# Minibinder variants against a transglycosylase SLT domain-containing protein

Target, a transglycosylase SLT domain-containing protein: MKTPCTLMLLFISTWVQADCFDRAGRYYSIDPDYIRSIAYRESSFNPRAINNNKNKQGQIVSTDYGIMQINSKTLQRFRRDYPQLTIERLLNEPCLNIHVGAMVLRRNFNAYGATWLAVGMYNAGVKNKDETIAARHRYAMKIDSIYKGIKTGNIKPKVIN

Starting minibinder, 63 residues: QAERLRKELEREISKLNEEDKKKAEAYVRKIARIIKKNGDPSPEASKEILYEEGIAWAKKLQQ

Modelled complex:
Amino acid sequence: MKTPCTLMLLFISTWVQADCFDRAGRYYSIDPDYIRSIAYRESSFNPRAINNNKNKQGQIVSTDYGIMQINSKTLQRFRRDYPQLTIERLLNEPCLNIHVGAMVLRRNFNAYGATWLAVGMYNAGVKNKDETIAARHRYAMKIDSIYKGIKTGNIKPKVIN
Amino acid sequence: QAERLRKELEREISKLNEEDKKKAEAYVRKIARIIKKNGDPSPEASKEILYEEGIAWAKKLQQ
Repeated sequence: MKTPCTLMLLFISTWVQADCFDRAGRYYSIDPDYIRSIAYRESSFNPRAINNNKNKQGQIVSTDYGIMQINSKTLQRFRRDYPQLTIERLLNEPCLNIHVGAMVLRRNFNAYGATWLAVGMYNAGVKNKDETIAARHRYAMKIDSIYKGIKTGNIKPKVIN
Repeated sequence: QAERLRKELEREISKLNEEDKKKAEAYVRKIARIIKKNGDPSPEASKEILYEEGIAWAKKLQQ
């Protein structure tokens, strides 16, 4: 039996300090490197990132906050169950931001399967318009590339505690 | 797995009447064209997306 080698690998993994991505991934049963890949793409791991989403007329229709770029409309919906969630906390508490982003991704997986479609919906939404379908595919391909980069060591994510 | 998703797509389409089956197949062809236009740096992931988009639509047509 290979118990000694398996036990050593599990022991080593347990001693490597789990950061907020690892903890959010465990909590939501998501490979934490998917969560890291999204943070890399969305903000380059910048907890203070703020980006306005504009319509074709240049008007701001929503804003994305923090390391996982949590959308203001998503925040509004979550505040019904979590009234202590605020923009200030999403910007000042990167581990909370990561947890909320992982929760969004988990909800997409539950609705559509643990699949690339669900990953694409994180950024591009769920509509069945040609432009949205194309955007979901582009986003999923970018996340796949980043994910592979993290797994091979070509991309080194920040440790967030 | 792309193959598991392909089989699931076939099952979900098989639940549709002939008119809706044609709609679902046309939708899958449209998604395939969109994916081809975007470029395909990861063919396995792109097949999974294709089948997943089709499954979601076929289930919507069942409702």

The site was a mostly helical surface of the target, running from Asn128 and Asp130 to Asp144 and Lys148, with Trp116 and Leu117 alongside. In the starting design, binder helix 2 lay against target Ile133 and Ala134, the following loop reached Met141 and Asp144, and helix 3 covered Trp116 and Leu117. Both binder helices met target His137.

All structures and binding effects described here were computed rather than measured. Each mutant was built on and compared with the template, meaning the best design up to that point. Residues numbered above 100 belong to the target, and all others to the binder.

## The binder loop and its flanking helices

Ser42→Thr + Trp57→Asp was predicted to be severely damaging. In the starting template, loop residue Ser42 hydrogen-bonded to target Asp144, and Trp57 in helix 3 rested against Asn128. The mutant could not be placed reliably on the target, and the effect of the added methyl group could not be separated from that of trading an aromatic ring for a charge.

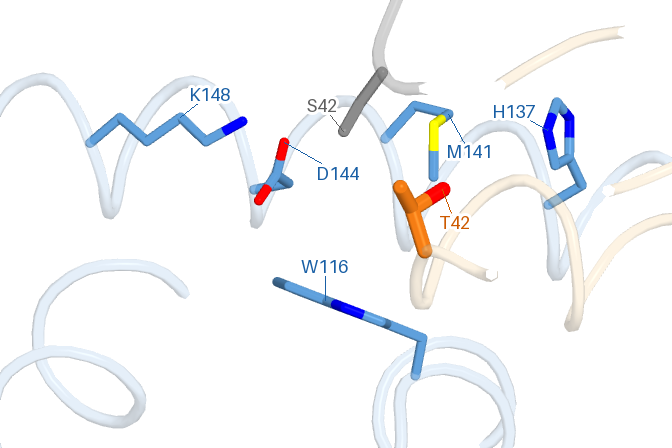
Ser42→Thr laid onto the template's pose near target Met141, Asp144 and Lys148, with the old side chain gray, the new one orange and target residues blue. These views use one predicted model apiece and draw its polar contacts as dashes; a bond that most other predictions lack is treated as absent in the text.

Asn38→Met + Glu48→Gln was computed to be unfavorable. Asn38 in helix 2 had hydrogen-bonded to target His137, Arg138 and the Ala134 backbone, while Glu48 in helix 3 had bonded to and leaned on Trp116. The new binding geometry was uncertain. Methionine cannot reproduce an amide's hydrogen bonds, although either substitution could have been responsible.

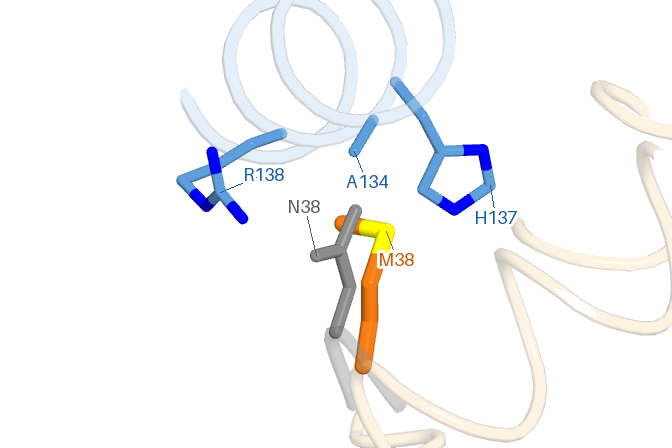
Asn38→Met beside target Ala134, His137 and Arg138.

On its own, Ile49→Asp was predicted to be highly damaging. This helix 3 isoleucine had sat against the rings of target Trp116 and His137. No dependable pose emerged for the mutant, plausibly because a carboxylate is costly to bury where a hydrocarbon side chain had fitted.

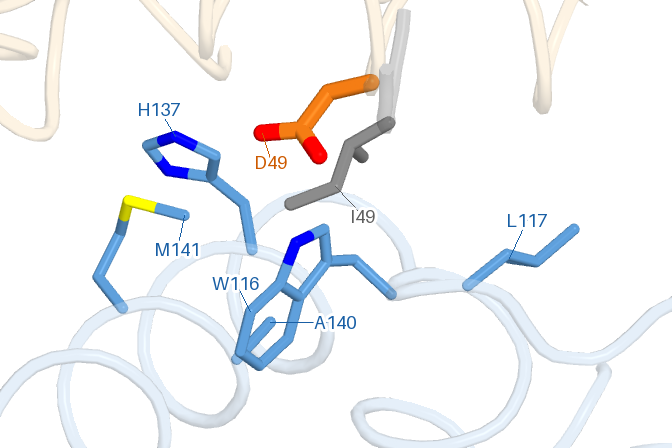
Ile49→Asp overlaid on the template's pose, with target Trp116, Leu117 and His137.

In the same helix, Ser46→Arg + Ala56→Leu was computed to be strongly unfavorable. Ser46 had formed a hydrogen bond with target His137, and Ala56 had only grazed Leu117. Both replacements added bulk and may have crowded the interface, but the modelled complex was too uncertain to show this.

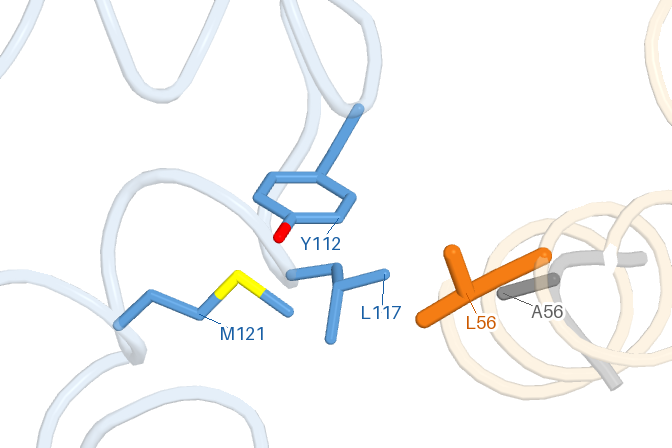
Ala56→Leu near target Tyr112, Leu117 and Met121.

## Around target Asn128, Asp130 and Ile133

Ile31→Val was predicted to be highly advantageous, and this mutant became the template. Both the old and new helix 2 side chains packed against target Ile133, so the contacts did not explain the gain. Valine keeps the branched hydrophobic shape with one carbon fewer, which may have let the helix settle more comfortably.

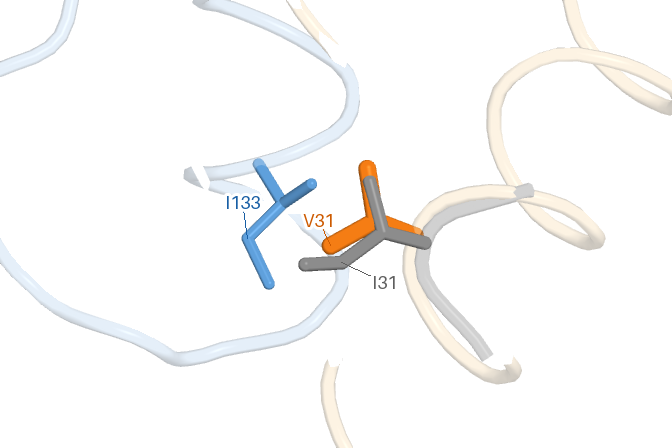
Ile31→Val next to target Ile133.

Trp57→Phe was computed to be favorable and was carried forward with Val31. Tryptophan had lain against target Asn128, whereas phenylalanine only brushed it, and binder Asn38 also stopped packing against Ala134. Added contact was therefore not the explanation; the smaller ring may simply have been easier to accommodate.

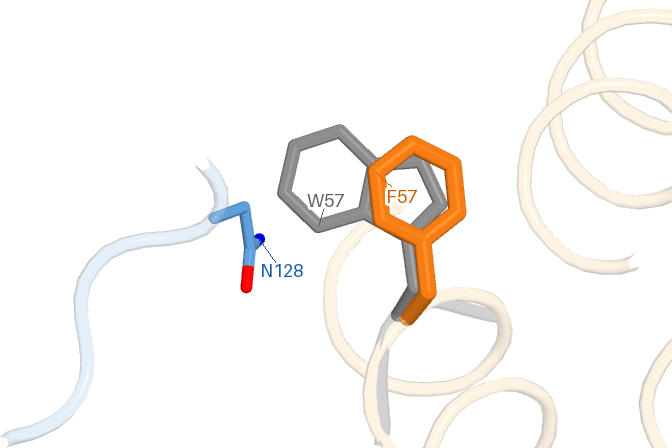
Trp57→Phe next to target Asn128.

A strongly damaging effect was predicted for Ile34→Thr. From helix 2, isoleucine had spanned target Asp130, Ile133 and Ala134, but threonine no longer reached Asp130. Elsewhere, Lys30 gained a hydrogen bond to the Asn128 backbone and Asn38 regained its packing with Ala134, while Ser42 lost a bond to Lys148 that the template had acquired. The smaller, more polar threonine probably covered this patch less well.

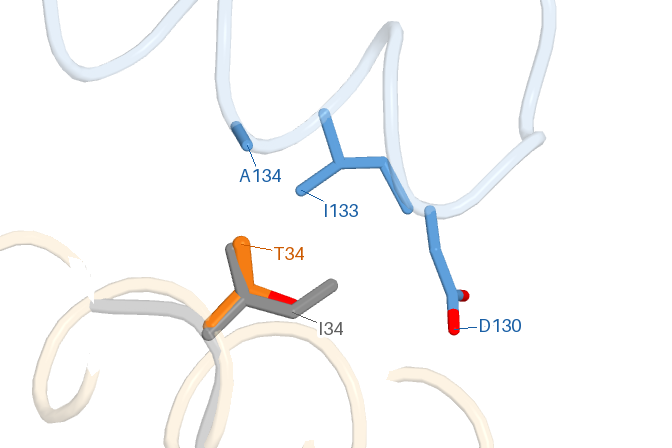
Ile34→Thr with target Asp130, Ile133 and Ala134.

## Binder Lys30, the loop and helix 3

Lys30→Gln + Glu52→Ile was computed to be very unfavorable. In helix 2, glutamine replaced lysine's salt bridge to target Asp130 with hydrogen bonds to that residue and the Asn128 backbone. In helix 3, isoleucine lay against Ala114, Trp116 and Leu117 but gave up glutamate's hydrogen bonds to the Trp116 and Leu117 backbone. The new contacts apparently did not make up for those of the charged groups.

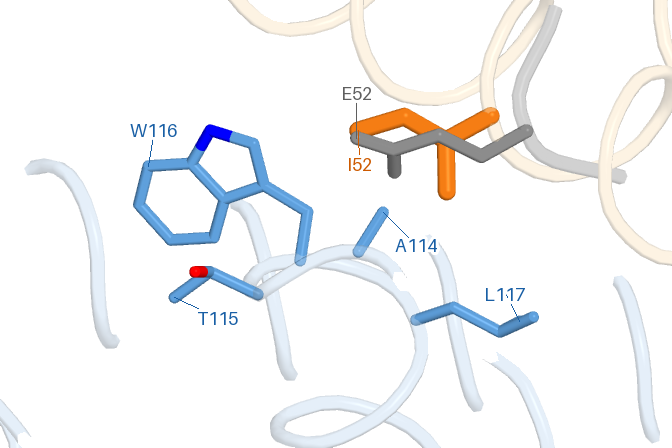
Glu52→Ile beside target Ala114, Thr115, Trp116 and Leu117.

Lys30→Glu + Pro41→Leu was predicted to be severely damaging. Lys30 had paired with target Asp130, and Pro41 in the loop had rested on Met141. Repulsion between the acids and loss of proline's rigidity were both possible causes, though there was no trustworthy pose in which to examine them.

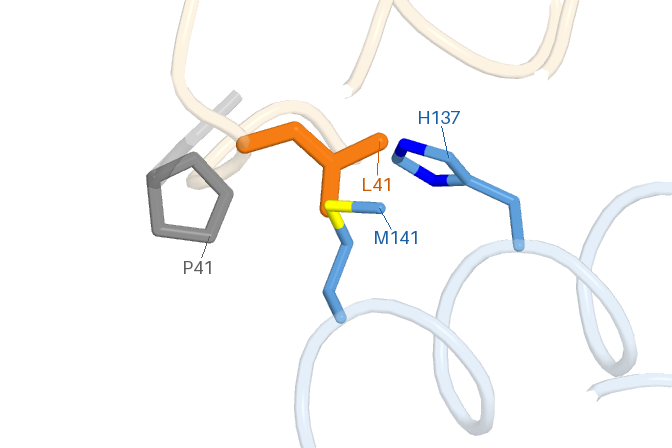
Pro41→Leu placed on the template's pose near target His137 and Met141.

The pair Lys30→Arg + Ser46→Leu was also computed to be strongly unfavorable, and its position on the target remained unresolved. Arginine preserved the positive charge that had engaged Asp130, whereas leucine removed the hydroxyl that had bonded to His137. That made Leu46 a reasonable suspect, but neither substitution was tested alone.

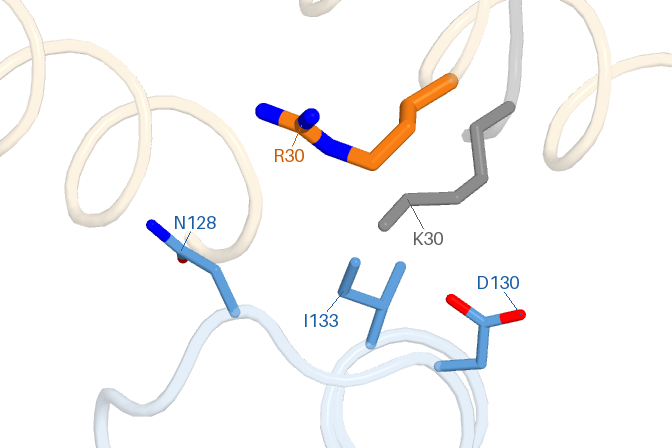
Lys30→Arg overlaid on the template's pose, with target Asn128, Asp130 and Ile133.

## The target's His137 helix and Trp116–Leu117 patch

Asn38→Val + Ile49→Ala was predicted to be highly damaging. Valine touched target Ala134, His137, Arg138 and Met141 but made none of asparagine's hydrogen bonds. Alanine reached only Trp116, where isoleucine had also met Leu117 and His137. Ser42 lost its bonds to Asp144 and Lys148 as well, suggesting that the disturbance spread into the binder loop.

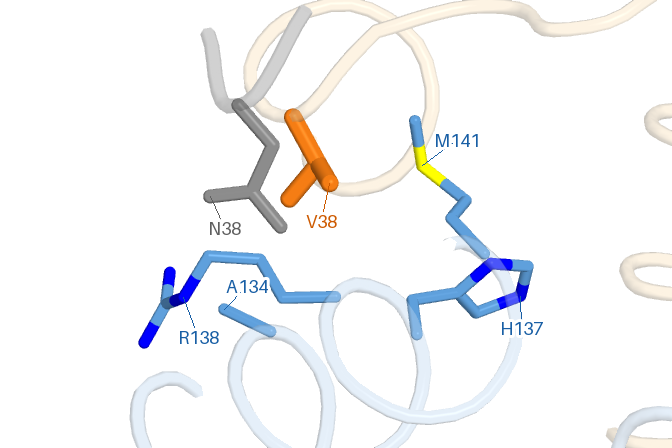
Asn38→Val among target Ala134, His137, Arg138 and Met141.

The charge reversal Glu53→Lys was computed to be very unfavorable. From helix 3, Glu53 had formed a salt bridge with target Arg136 and lain against Leu117. The mutant had no well-defined binding mode, probably because lysine turned the attraction to Arg136 into repulsion.

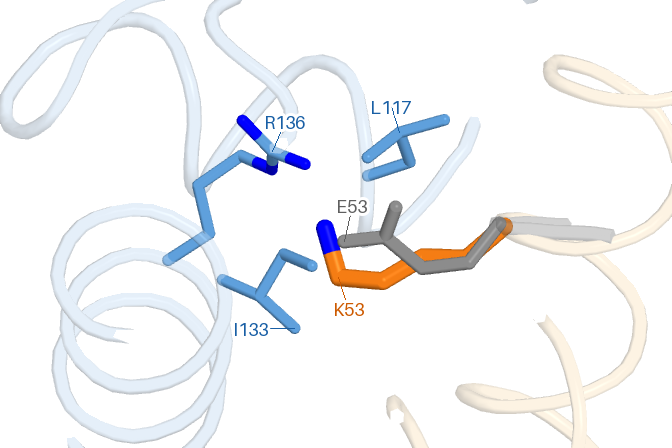
Glu53→Lys laid onto the template's pose beside target Leu117, Ile133 and Arg136.

Together, Ile34→Met + Gly39→Ser were predicted to be severely damaging. Ile34 had fitted against target Asp130, Ile133 and Ala134, while Gly39 in the loop had scarcely reached His137. The new contacts could not be assigned with confidence. Unbranched methionine may have fitted poorly, or the loop may have needed glycine's backbone freedom.

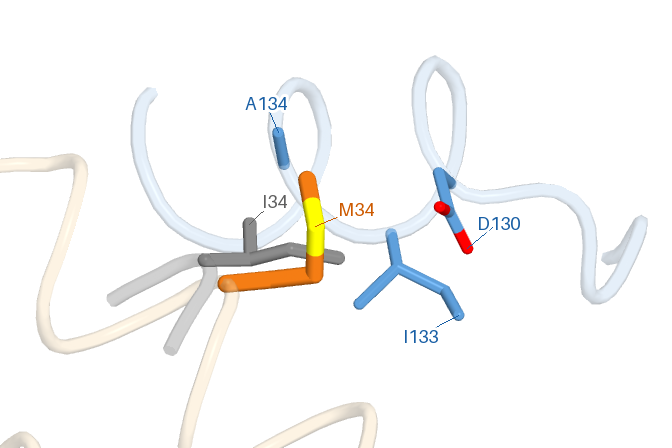
Ile34→Met near target Asp130, Ile133 and Ala134.

A strongly unfavorable result was computed for Glu52→Lys. Glutamate had packed against target Thr115 and Leu117 and hydrogen-bonded to the backbone of Trp116 and Leu117. Backbone NH groups call for an acceptor, which the lysine side chain cannot supply, and this may be why no reliable complex was obtained.

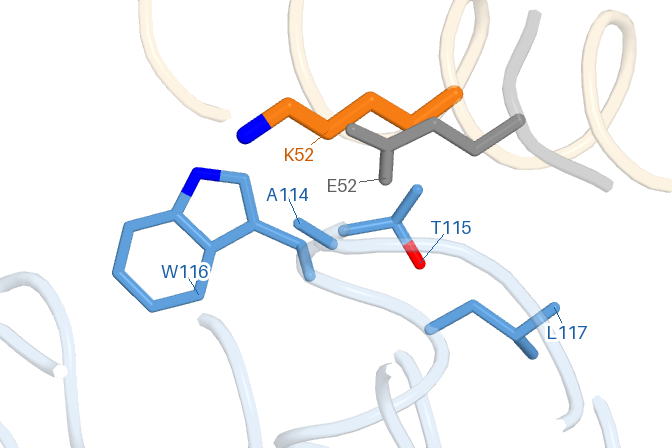
Glu52→Lys with target Ala114, Thr115, Trp116 and Leu117.

Ser46→Glu was predicted to be damaging. Serine's hydrogen bond to target His137 disappeared, and glutamate found no lasting partner. The bonds from Asn38 to His137 and from Ser42 to Asp144 were also lost, although Tyr27 gained one to Arg136 and Lys30 to the Asn128 backbone. As with arginine and leucine, the side chain may have been too large for this position.

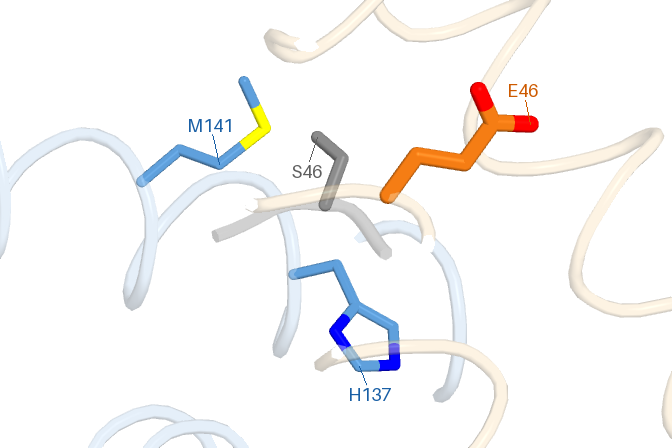
Ser46→Glu near target His137 and Met141.

Asn38→Tyr + Phe57→Arg was computed to be highly unfavorable. Tyrosine put a bulky ring where a compact amide had bonded to target Ala134, His137 and Arg138, and arginine put a charge where phenylalanine had skimmed Asn128. Either could have disrupted the fit, and the mutant's placement was too doubtful to interpret.

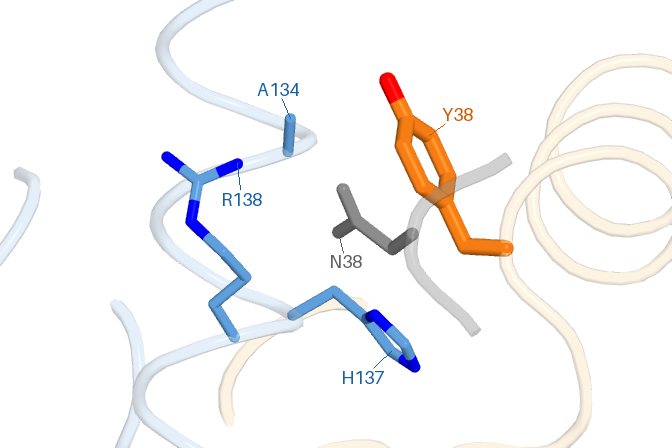
Asn38→Tyr placed on the template's pose, with target Ala134, His137 and Arg138.

Ile34→Lys was predicted to be very damaging. Lysine stayed against target Asp130 and Ile133 and added a salt bridge to Asp130, but it lost contact with Ala134. Taken with the threonine and methionine mutants, this suggested that isoleucine's branched, nonpolar shape mattered more here than an extra charge pair.

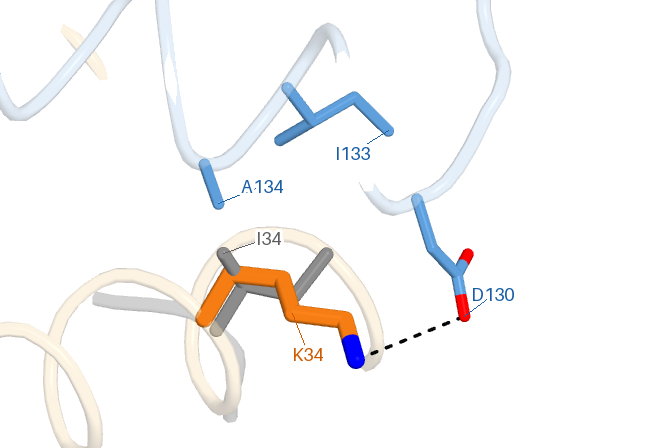
Ile34→Lys beside target Asp130, Ile133 and Ala134.

For Glu52→Trp, the computed effect was strongly unfavorable. The indole could not accept the hydrogen bonds that glutamate had made with the target backbone at Trp116 and Leu117, and no convincing pose was found. Isoleucine, lysine and tryptophan all lack a side-chain acceptor, which pointed to the carboxylate as the important feature.

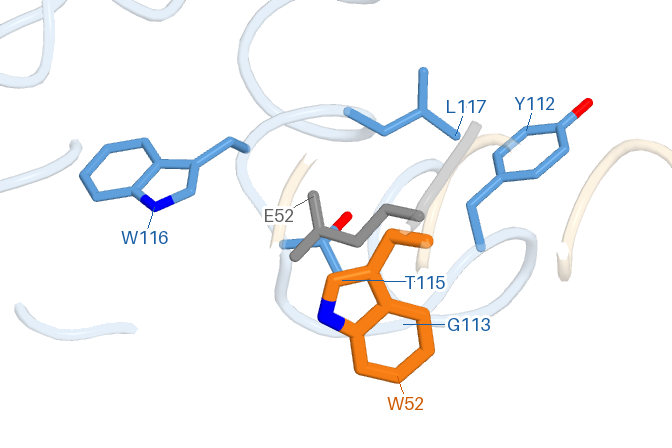
Glu52→Trp among target Tyr112, Thr115, Trp116 and Leu117.

## The loop facing target Asp144 and Lys148

Asp40→Ser + Ser42→Asp was predicted to be advantageous, and both substitutions were kept. Position 40 had no persistent target contact before or after. Ser42 had hydrogen-bonded to target Asp144 and Lys148; Asp42 instead formed a salt bridge with Lys148 while lying against the like-charged Asp144. Ala45 lost its contact with Met141. Moving the loop's negative charge toward Lys148 may have outweighed these costs, but neither substitution was isolated.

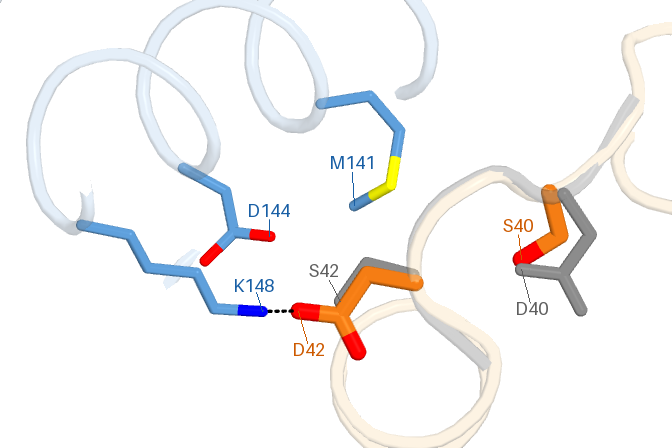
Asp40→Ser + Ser42→Asp with target Met141, Asp144 and Lys148.

## The whole interface

The best design carried Ile31→Val + Asp40→Ser + Ser42→Asp + Trp57→Phe. It was computed to be far more favorable than the starting design, and its interface was modelled with confidence.

Best design: QAERLRKELEREISKLNEEDKKKAEAYVRKVARIIKKNGSPDPEASKEILYEEGIAFAKKLQQ

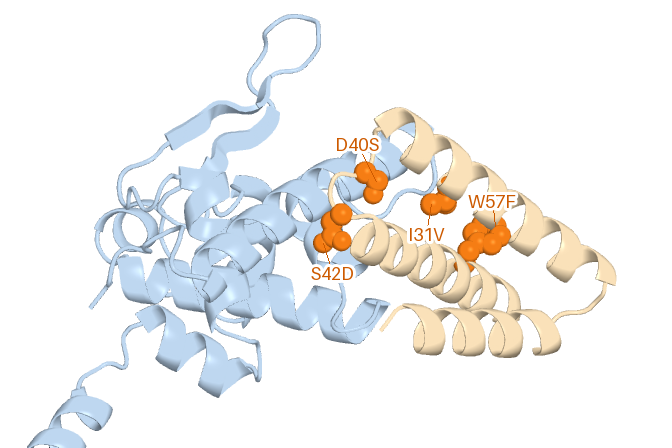
The whole final complex, with the target pale blue, the binder pale orange and side chains that differ from the start as orange spheres.

The predictions favored a binder with closely fitted hydrophobic side chains: Val31 and Ile34 against target Ile133, and Ile49 against Trp116 and His137. Valine was preferred to isoleucine at 31, and phenylalanine to tryptophan at 57. Tyr27, Ile35 and Ala45 also lined the interface but were never varied.

Around this core, the predictions favored Glu52 as an acceptor for the target's Trp116–Leu117 backbone, Glu53 as an acid opposite Arg136, and the small hydroxyl of Ser46 at His137. Support for the Asn38 amide, Lys30 opposite Asp130, and Asp42 opposite Lys148 (together with Ser40) came only from double mutants and was less certain.

The changes to avoid, by the same predictions, were polar or charged side chains at 34, an acid at 46 or 49, a positive charge at 52 or 53, and hydrophobic bulk in place of the Glu52 carboxylate.